An antibody facing this site on the quinol monooxygenase YgiN, from Alphaproteobacteria, meets a mostly helical surface where alanines, prolines and valines lie among arginines and acidic side chains. The chemical problem is to cover the nonpolar groups without leaving the neighboring charges short of water or partners.

Target sequence: MYAVCVKFEIAAGQMAAFLPLVRTNAAASVRDEVGCHRFDVLTDATKPGQVFLYELYDDCAAFDVHLTTPHFHVFDDATNAMIVGKHLDLWDTVTP

Starting antibody Fv: VH: QVQLQQSGAELVKPGASVKLSCKASGYTFTNYVMNWVRQRPEQGLEWIGWINTRYGRTQYNEKFKGKATLTTDTSSSTAYMQLSRLTSEDSAVYFCAREDDPFALGYWGQGTLVTVSA VL: DIVMTQSPATLSVTPGDRVSLSCRASQSVDFFLHWYQQKSHESPRLLIKYATTLESGIPSRFSGSGSGSDFTLSINSVEPEDVGVYYCQNSYGGSYTFGAGTKLELK

The predicted pose of the binder on its target:
């Protein structure tokens, strides 16, 4: 399994608009991508403006497919201006 | 221009099967999920199911399992729904509807009237 | 199965009125709620997606609010062309359900 962890910092006042978009991309990824097994959206009341994604794919190639999907591009285009910080952390080995 | 052109009206006998078509144009067929929706006379909308046009994966409303079968032909950009063992309860207008953004039905065909008459 | 309950069943209005249409889910559907308009003898038209996002080309007098299990479609100044039936649809968990609809008509 290939894990993708994303940490977003969201612009002030943009969380209410951002969350439906990221949760829709998460649900579409699991529904429509045979290589996407999990896509969790994490928030914490003590961490305002932060959203963390935990994504599991078959392998790196399956993640590359995710980046080409229409639902990813809809998300990416709609949210780009809301994001003030983004950190991507990739892991090639997942031990349950 | 996104267009969904549905097949013509059907008049069929109880117990028969019918296969409805929805021909898509103006976009890449395999990029968008196709849905089917029923509307019986003077009633609301009922979701039948969706088909992922790239991989052929389906999800059905439990009410329509065993009744409806969704398929596609990617070479002709056409979605199909077969309805089996028809009864008068199945008389309705049947829509195909393409998702634009995921889960939201942004584009609709004109509907196909199916009449089941003894 | 998630049941979507719309109220009122029929709403009689005068042009210029501000109206609100209610949609309640039997369990939380989060933001996975969409609104449609169907005019007589037409196919449905998407108005609002993901509870609050206005679809491109839809007049700004339409708006959506709510999350979880209680949702509202608002028209801030009804036009005669807004006559029709309004449906909410949940998409939570990959299975969809429509409400029974609210008929909007002129007095």
């Amino acid at each position: 399994m290939y894990a993708v962890c994303v940490k977003f910092e969201i612009a002030a006042g943009q969380m209410a608009a951002f969350l439906p978009l990221v949760r829709t991309n998460a649900a579409a990824s699991v529904r429509d991508e045979v290589g996407c097994h999990r896509f969790d959206v994490l928030t914490d009341a003590t961490k305002p403006g932060q959203v963390f994604l935990y994504e599991l794919y078959d392998d790196c190639a399956a993640f590359d497919v995710h980046l080409t999907t229409p639902h990813f591009h809809v998300f990416d285009d709609a949210t780009n201006a809301m994001i003030v910080g983004k950190h991507l952390d990739l892991w090639d080995t997942v031990t349950p | 221009q996104v267009q969904l052109q549905q097949s013509g009206a059907e008049l069929v006998k109880p117990g028969a099967s019918v296969k409805l078509s929805c021909k898509a144009s103006g976009y890449t067929f395999t990029n968008y999920v196709m849905n089917w929706v029923r509307q019986r006379p003077e009633q609301g909308l009922e979701w039948i199911g969706w088909i992922n046009t790239r991989y052929g994966r389906t999800q059905y409303n439990e009410k329509f399992k065993g009744k409806a079968t969704l398929t596609t032909d990617t070479s002709s950009s056409t979605a199909y729904m077969q309805l089996s063992r028809l009864t008068s309860e199945d008389s309705a207008v049947y829509f195909c509807a393409r998702e634009d953004d995921p889960f939201a039905l942004g584009y609709w065909g004109q509907g196909t009237l199916v009449t089941v008459s003894a | 199965d998630i049941v979507m309950t719309q109220s009122p069943a029929t709403l009689s209005v005068t042009p210029g009125d501000r109206v609100s249409l209610s949609c309640r889910a039997s369990q939380s559907v989060d933001f996975f709620l969409h609104w449609y308009q169907q005019k007589s003898h037409e196919s449905p038209r998407l108005l609002i997606k993901y509870a609050t996002t206005l679809e491109s080309g839809i007049p700004s007098r339409f708006s959506g609010s709510g999350s979880g299990s209680d949702f509202t479609l608002s028209i801030n100044s009804v036009e005669p062309e807004d006559v029709g039936v309004y449906y909410c649809q949940n998409s939570y968990g990959g299975s969809y359900t429509f409400g029974a609809g609210t008929k909007l008509e002129l007095k």

All structures and effects on binding come from computational prediction, not from measurement. Numbering is sequential along each chain.

At the start, target R31 forms a salt bridge with VH E99, hydrogen-bonds to VL Y96 and lies against VH V33, W50 and F103. VH P102 and F103 cover the helix around target T24 and A28, while VL D30, F31 and F32 meet target R23. Each trial is compared with the parent sequence, the best design up to that point.

In simulations of the complex, the VL D30E, F31Y and Y96H variant is predicted to bind less favorably than the parent sequence. VL E30 keeps the salt bridge to target R23, with less packing, and VL Y31 still covers target P20 and R23. The shorter VL H96 loses the hydrogen bond to target R31, and VH F103 slips off target T24. Any of these losses could contribute.

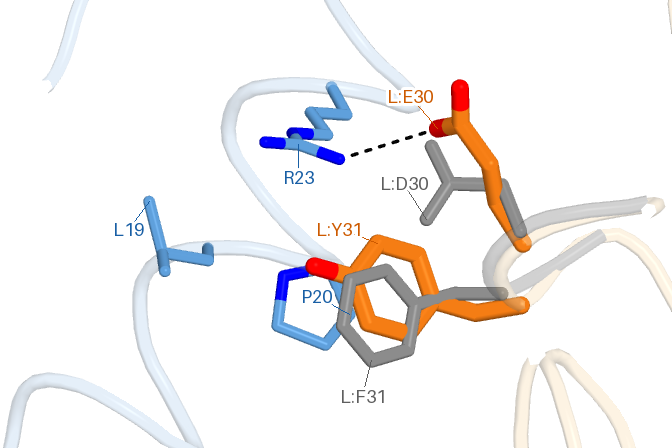
VL F31Y and D30E near target L19, P20 and R23, with old side chains in gray, new ones in orange and target residues in blue. Only one of the repeated predictions is pictured each time, with dashes for its possible hydrogen bonds; the text counts only contacts that most of the models share.

With VH V33A, Y55I and F103W in place, predicted binding is far weaker. The variant cannot be reliably positioned, so only the old contacts offer clues. Smaller residues replace those touching target R31 and V34, while a larger indole must fit where VH F103 lay against target T24, A27, A28 and R31.

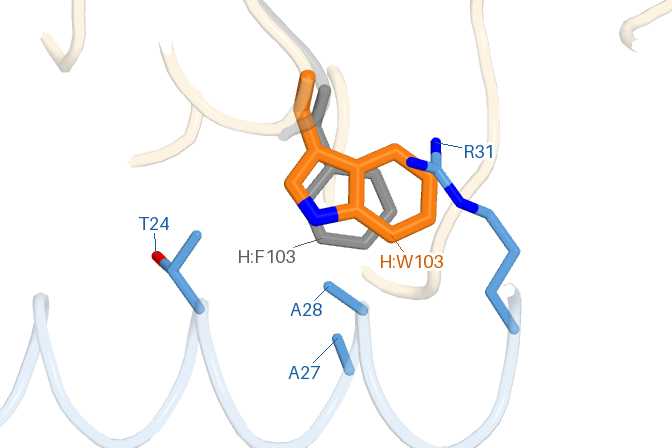
VH F103W beside target T24, A27, A28 and R31.

The next trial introduces VH N31Y, N52V and F103L, and predicted binding deteriorates sharply. Again no dependable arrangement emerges. VH N31 had touched target P70, and VH N52 only grazed target D32. Leucine lacks the broad, flat face of VH F103, a plausible but unisolated cause.

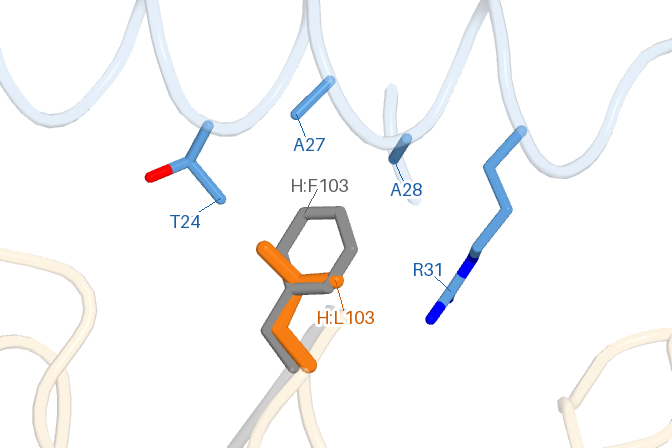
VH F103L with target T24, A27, A28 and R31.

For the binder carrying VH N52V and R57K, the computed association is favored over that of the parent sequence. Lysine preserves the arginine's hydrogen bond to the backbone of target R31, and valine brushes target R31 as well as D32. These small differences do not clearly explain the gain. Both mutations enter the parent sequence.

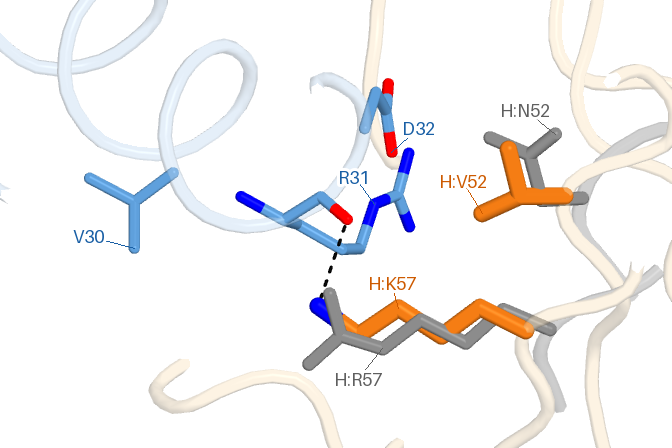
VH R57K and N52V near target V30, R31 and D32.

In simulations, the VH Y32K and F103L variant is predicted to bind far less favorably. The lysine gives up the tyrosine's contact with target P70. The leucine retains target R31 but leaves T24, A27 and A28, suggesting that it cannot span the helix as the ring does. A contact gained between VL F32 and target R23 does not compensate.

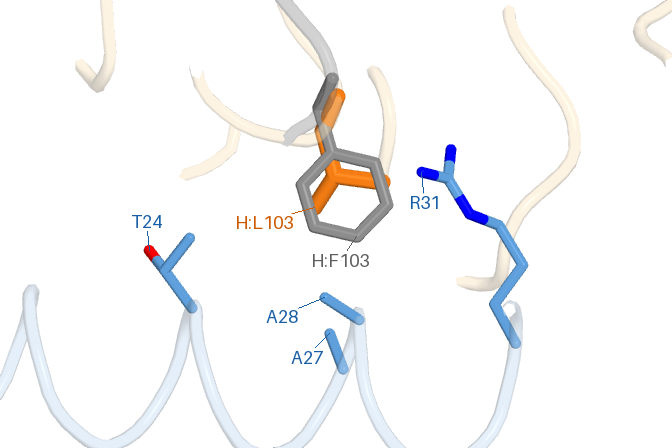
VH F103L next to target T24, A27, A28 and R31.

With VH P102W and VL D30G and F31K in place, modelled binding is much weaker, and the placement is uncertain. Tryptophan may crowd the space that proline filled among target T24, A28 and H71. Meanwhile the VL mutations remove the acid paired with target R23 and put a positive charge beside it.

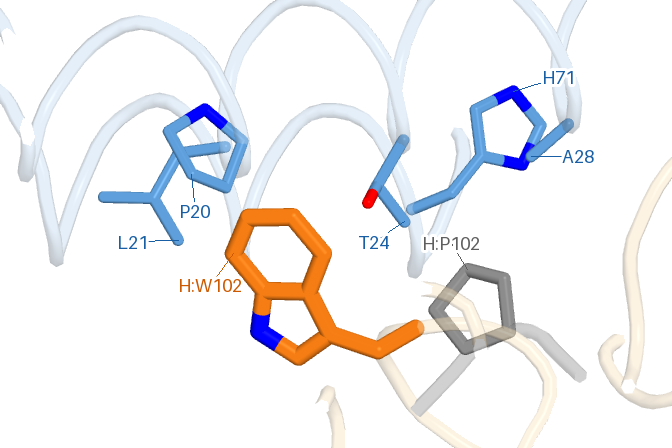
VH P102W, laid onto the earlier design's pose, with target P20, L21, T24, A28 and H71.

When VH P102D and F103Y are introduced, predicted binding falls steeply, with no trustworthy model of the complex. Both mutations add polar groups where hydrocarbon met target A27 or A28. Burying a carboxylate or hydroxyl without a partner is costly, and losing proline may also loosen the loop.

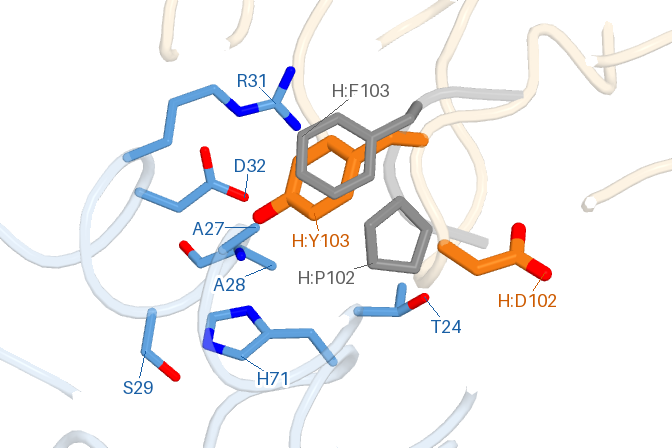
VH F103Y and P102D, laid onto the earlier design's pose, with target T24, A27, A28, S29, R31, D32 and H71.

For the binder carrying VH P102A and VL F32G, the computed association is disfavored. Alanine only skims target A28 and R31, where proline rested against T24, A28 and H71. Glycine abandons target T24, and neighboring VL F31 loses target R23. Trimming these rings probably leaves the helix poorly covered.

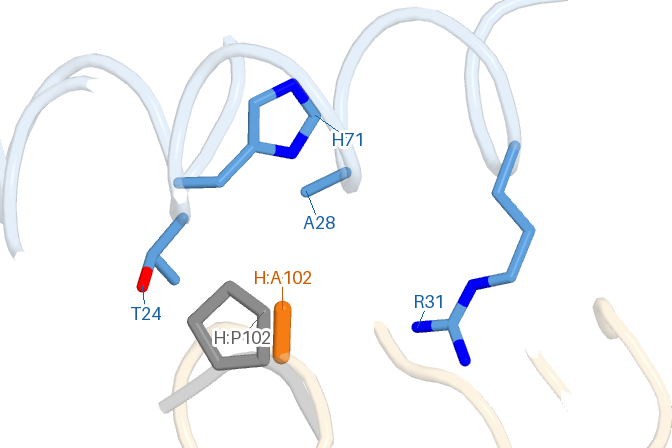
VH P102A near target T24, A28, R31 and H71.

In simulations, the VH N31L, W50E and F103L variant is expected to bind far less favorably and finds no reliable orientation. VH N31 changes beside target P70, and both aromatic side chains flanking target R31 disappear. Glutamate could in principle pair with that arginine, but VH E99 already does so, and the added acid does not rescue this combination.

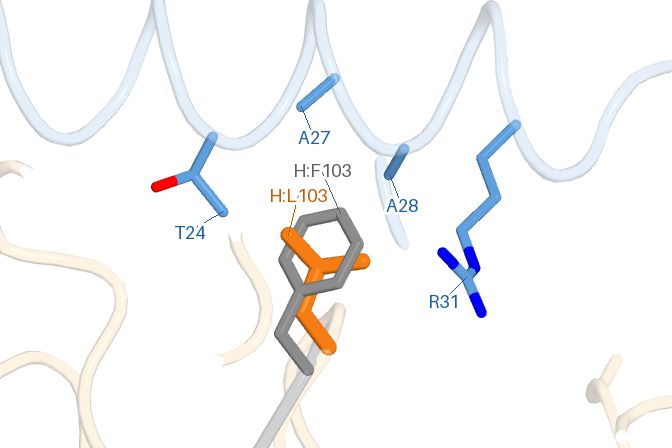
VH F103L alongside target T24, A27, A28 and R31.

With VH Y32V, W50F and Y55W in place, predicted binding is about the same. Valine loses target P70, while phenylalanine maintains the packing against target R31. VH W55 extends beyond target V34 to D32, E33 and V65, and VH R54 gains a hydrogen bond to target T68. Gains and losses may cancel, and the parent sequence stays.

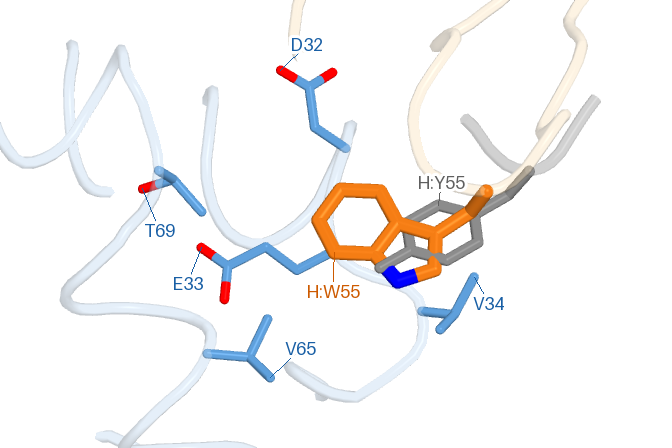
VH Y55W among target D32, E33, V34, V65 and T69.

The next trial introduces VL F31I and Y50P, and predicted binding drops sharply. The resulting placement is too uncertain to read. The replaced rings had covered target P20 and R23, and target T24, respectively. Isoleucine offers less flat surface, and proline may distort its loop.

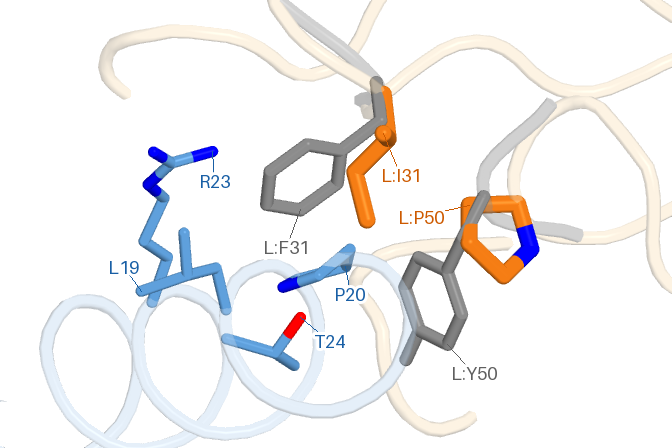
VL F31I and Y50P near target L19, P20, R23 and T24.

For the binder carrying VL F31H alone, the computed association is favored over that of the parent sequence. Phenylalanine could only lie against target P20 and R23. Histidine keeps the P20 contact and hydrogen-bonds to the backbone of P20 and to target T24. The imidazole seems to suit this spot by combining a flat ring with polar nitrogens, and it is carried forward.

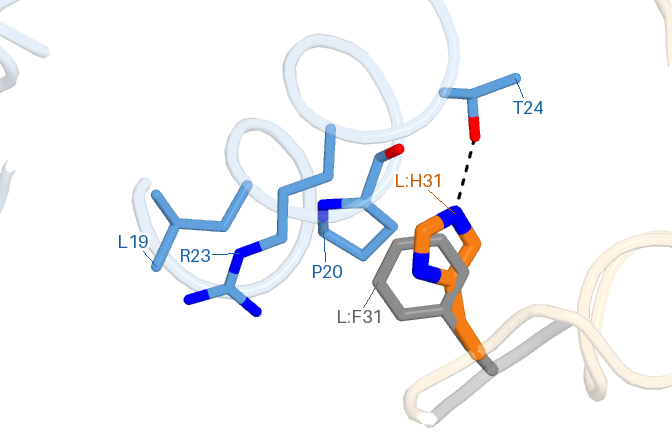
VL F31H with target L19, P20, R23 and T24.

In simulations, the VH V52D and Y55K variant is predicted to bind far less favorably. Where valine had settled against target D32, aspartate brings a like charge close, probably causing repulsion. Lysine hardly reaches target V34, which tyrosine covered. VH V33 also loses target R31, and VH D101 loses a contact that the parent sequence makes with target V74.

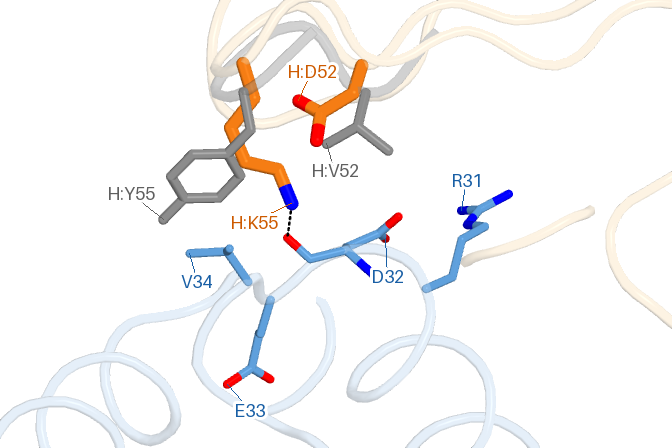
VH Y55K and V52D near target R31, D32, E33 and V34.

With VH W50F and F103I and VL D30E in place, modelled binding is much weaker, and no credible complex forms. In earlier variants VH F50 kept its contact with target R31, and VL E30 its salt bridge to target R23. Suspicion therefore falls mainly on the branched isoleucine replacing the ring across the target helix.

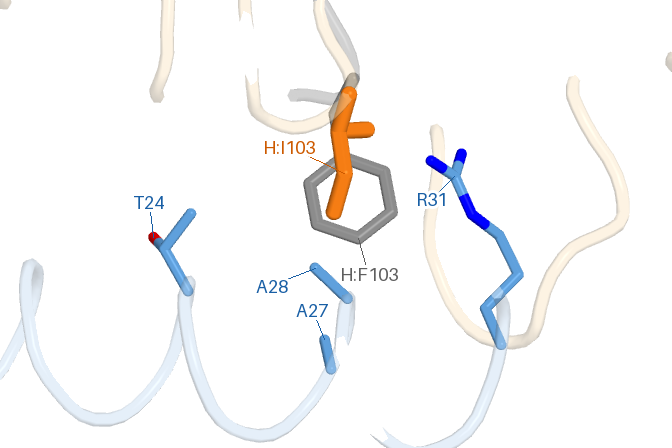
VH F103I beside target T24, A27, A28 and R31.

When VH Y32I and VL H31Y are introduced, predicted binding deteriorates greatly. VL Y31 touches target P20 but lacks the histidine's hydrogen bonds. VH I32 loses target P70, and VH D101 loses target V74. Because the P70 contact was also lost in a trial with unchanged predicted binding, the missing hydrogen bonds are the likelier cause.

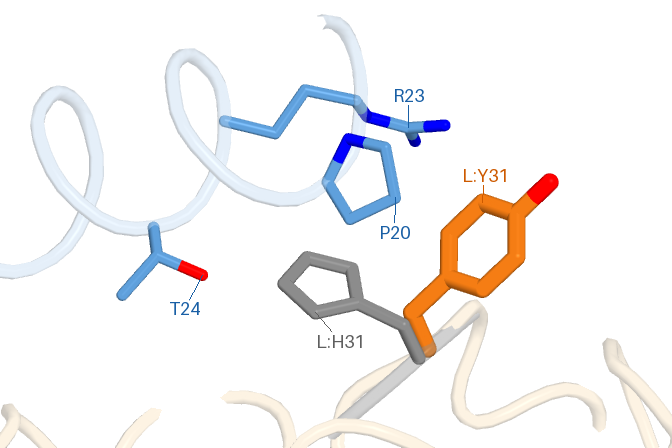
VL H31Y with target P20, R23 and T24.

For the binder carrying VH W50Q and P102D, the computed association is strongly disfavored, and its geometry is unresolved. Glutamine removes the aromatic face beside target R31, and aspartate puts a charge where proline met target A28 and H71. Both exchange packing surface for groups that are expensive to strip of water.

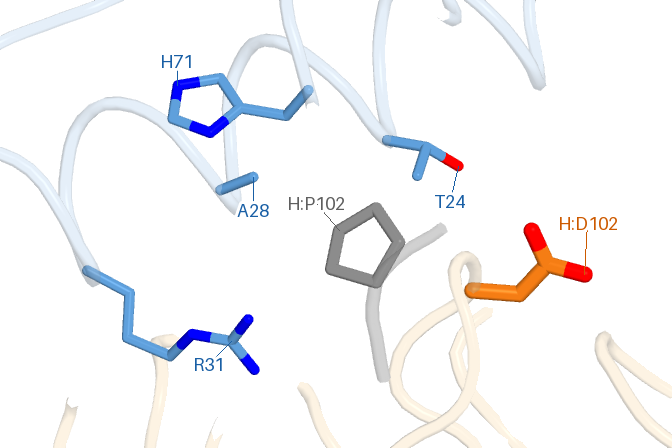
VH P102D near target T24, A28, R31 and H71.

In simulations, the variant with VH D100H and L105M and VL Y96F is predicted to bind more favorably than the parent sequence. Neither VH position touches the target steadily, before or after. VL F96 loses the hydrogen bond to target R31 and only grazes it, and VH D101 leaves target V74. The contacts do not explain the gain, which may come from a change in loop shape. All three mutations are kept.

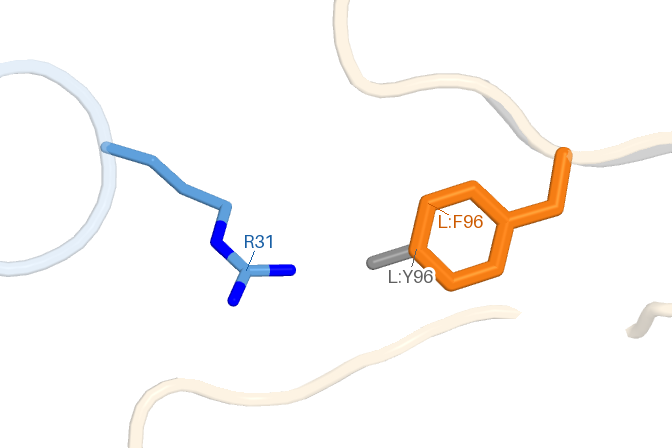
VL Y96F beside target R31.

This variant is the best design overall, combining VH N52V, R57K, D100H and L105M with VL F31H and Y96F. Its interface is modelled with confidence, and its predicted binding is far better than that of the starting antibody.

Final sequence: VH: QVQLQQSGAELVKPGASVKLSCKASGYTFTNYVMNWVRQRPEQGLEWIGWIVTRYGKTQYNEKFKGKATLTTDTSSSTAYMQLSRLTSEDSAVYFCAREHDPFAMGYWGQGTLVTVSA VL: DIVMTQSPATLSVTPGDRVSLSCRASQSVDHFLHWYQQKSHESPRLLIKYATTLESGIPSRFSGSGSGSDFTLSINSVEPEDVGVYYCQNSYGGSFTFGAGTKLELK

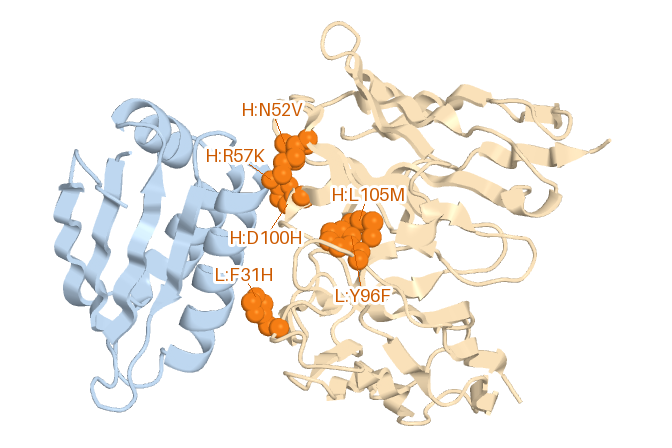
The whole final complex, with the target in pale blue, the binder in pale orange and side chains that differ from the start as orange spheres.

The predictions favor a compact nonpolar core, with VH P102 and F103 fitted against target T24, A27, A28 and H71. Every variant altering either residue fares worse, although each carries other mutations too. Around target R31, the favored designs keep an acid at VH 99, valine at VH 33, an aromatic ring at VH 50 and a backbone hydrogen-bond donor at VH 57. The hydroxyl at VL 96 appears dispensable when the ring is phenylalanine.

On the VL side, the best-supported choice is histidine at VL 31, hydrogen-bonded to target P20 and T24, with an acid at VL 30 for target R23 and aromatic rings at VL 32 and 50. Toward the edge, the predictions favor an uncharged VH 52 and an aromatic VH 55 over target V34, while covering target P70 with VH 32 seems less essential. They argue against resizing the core side chains, adding polar groups there, or placing an acid beside target D32.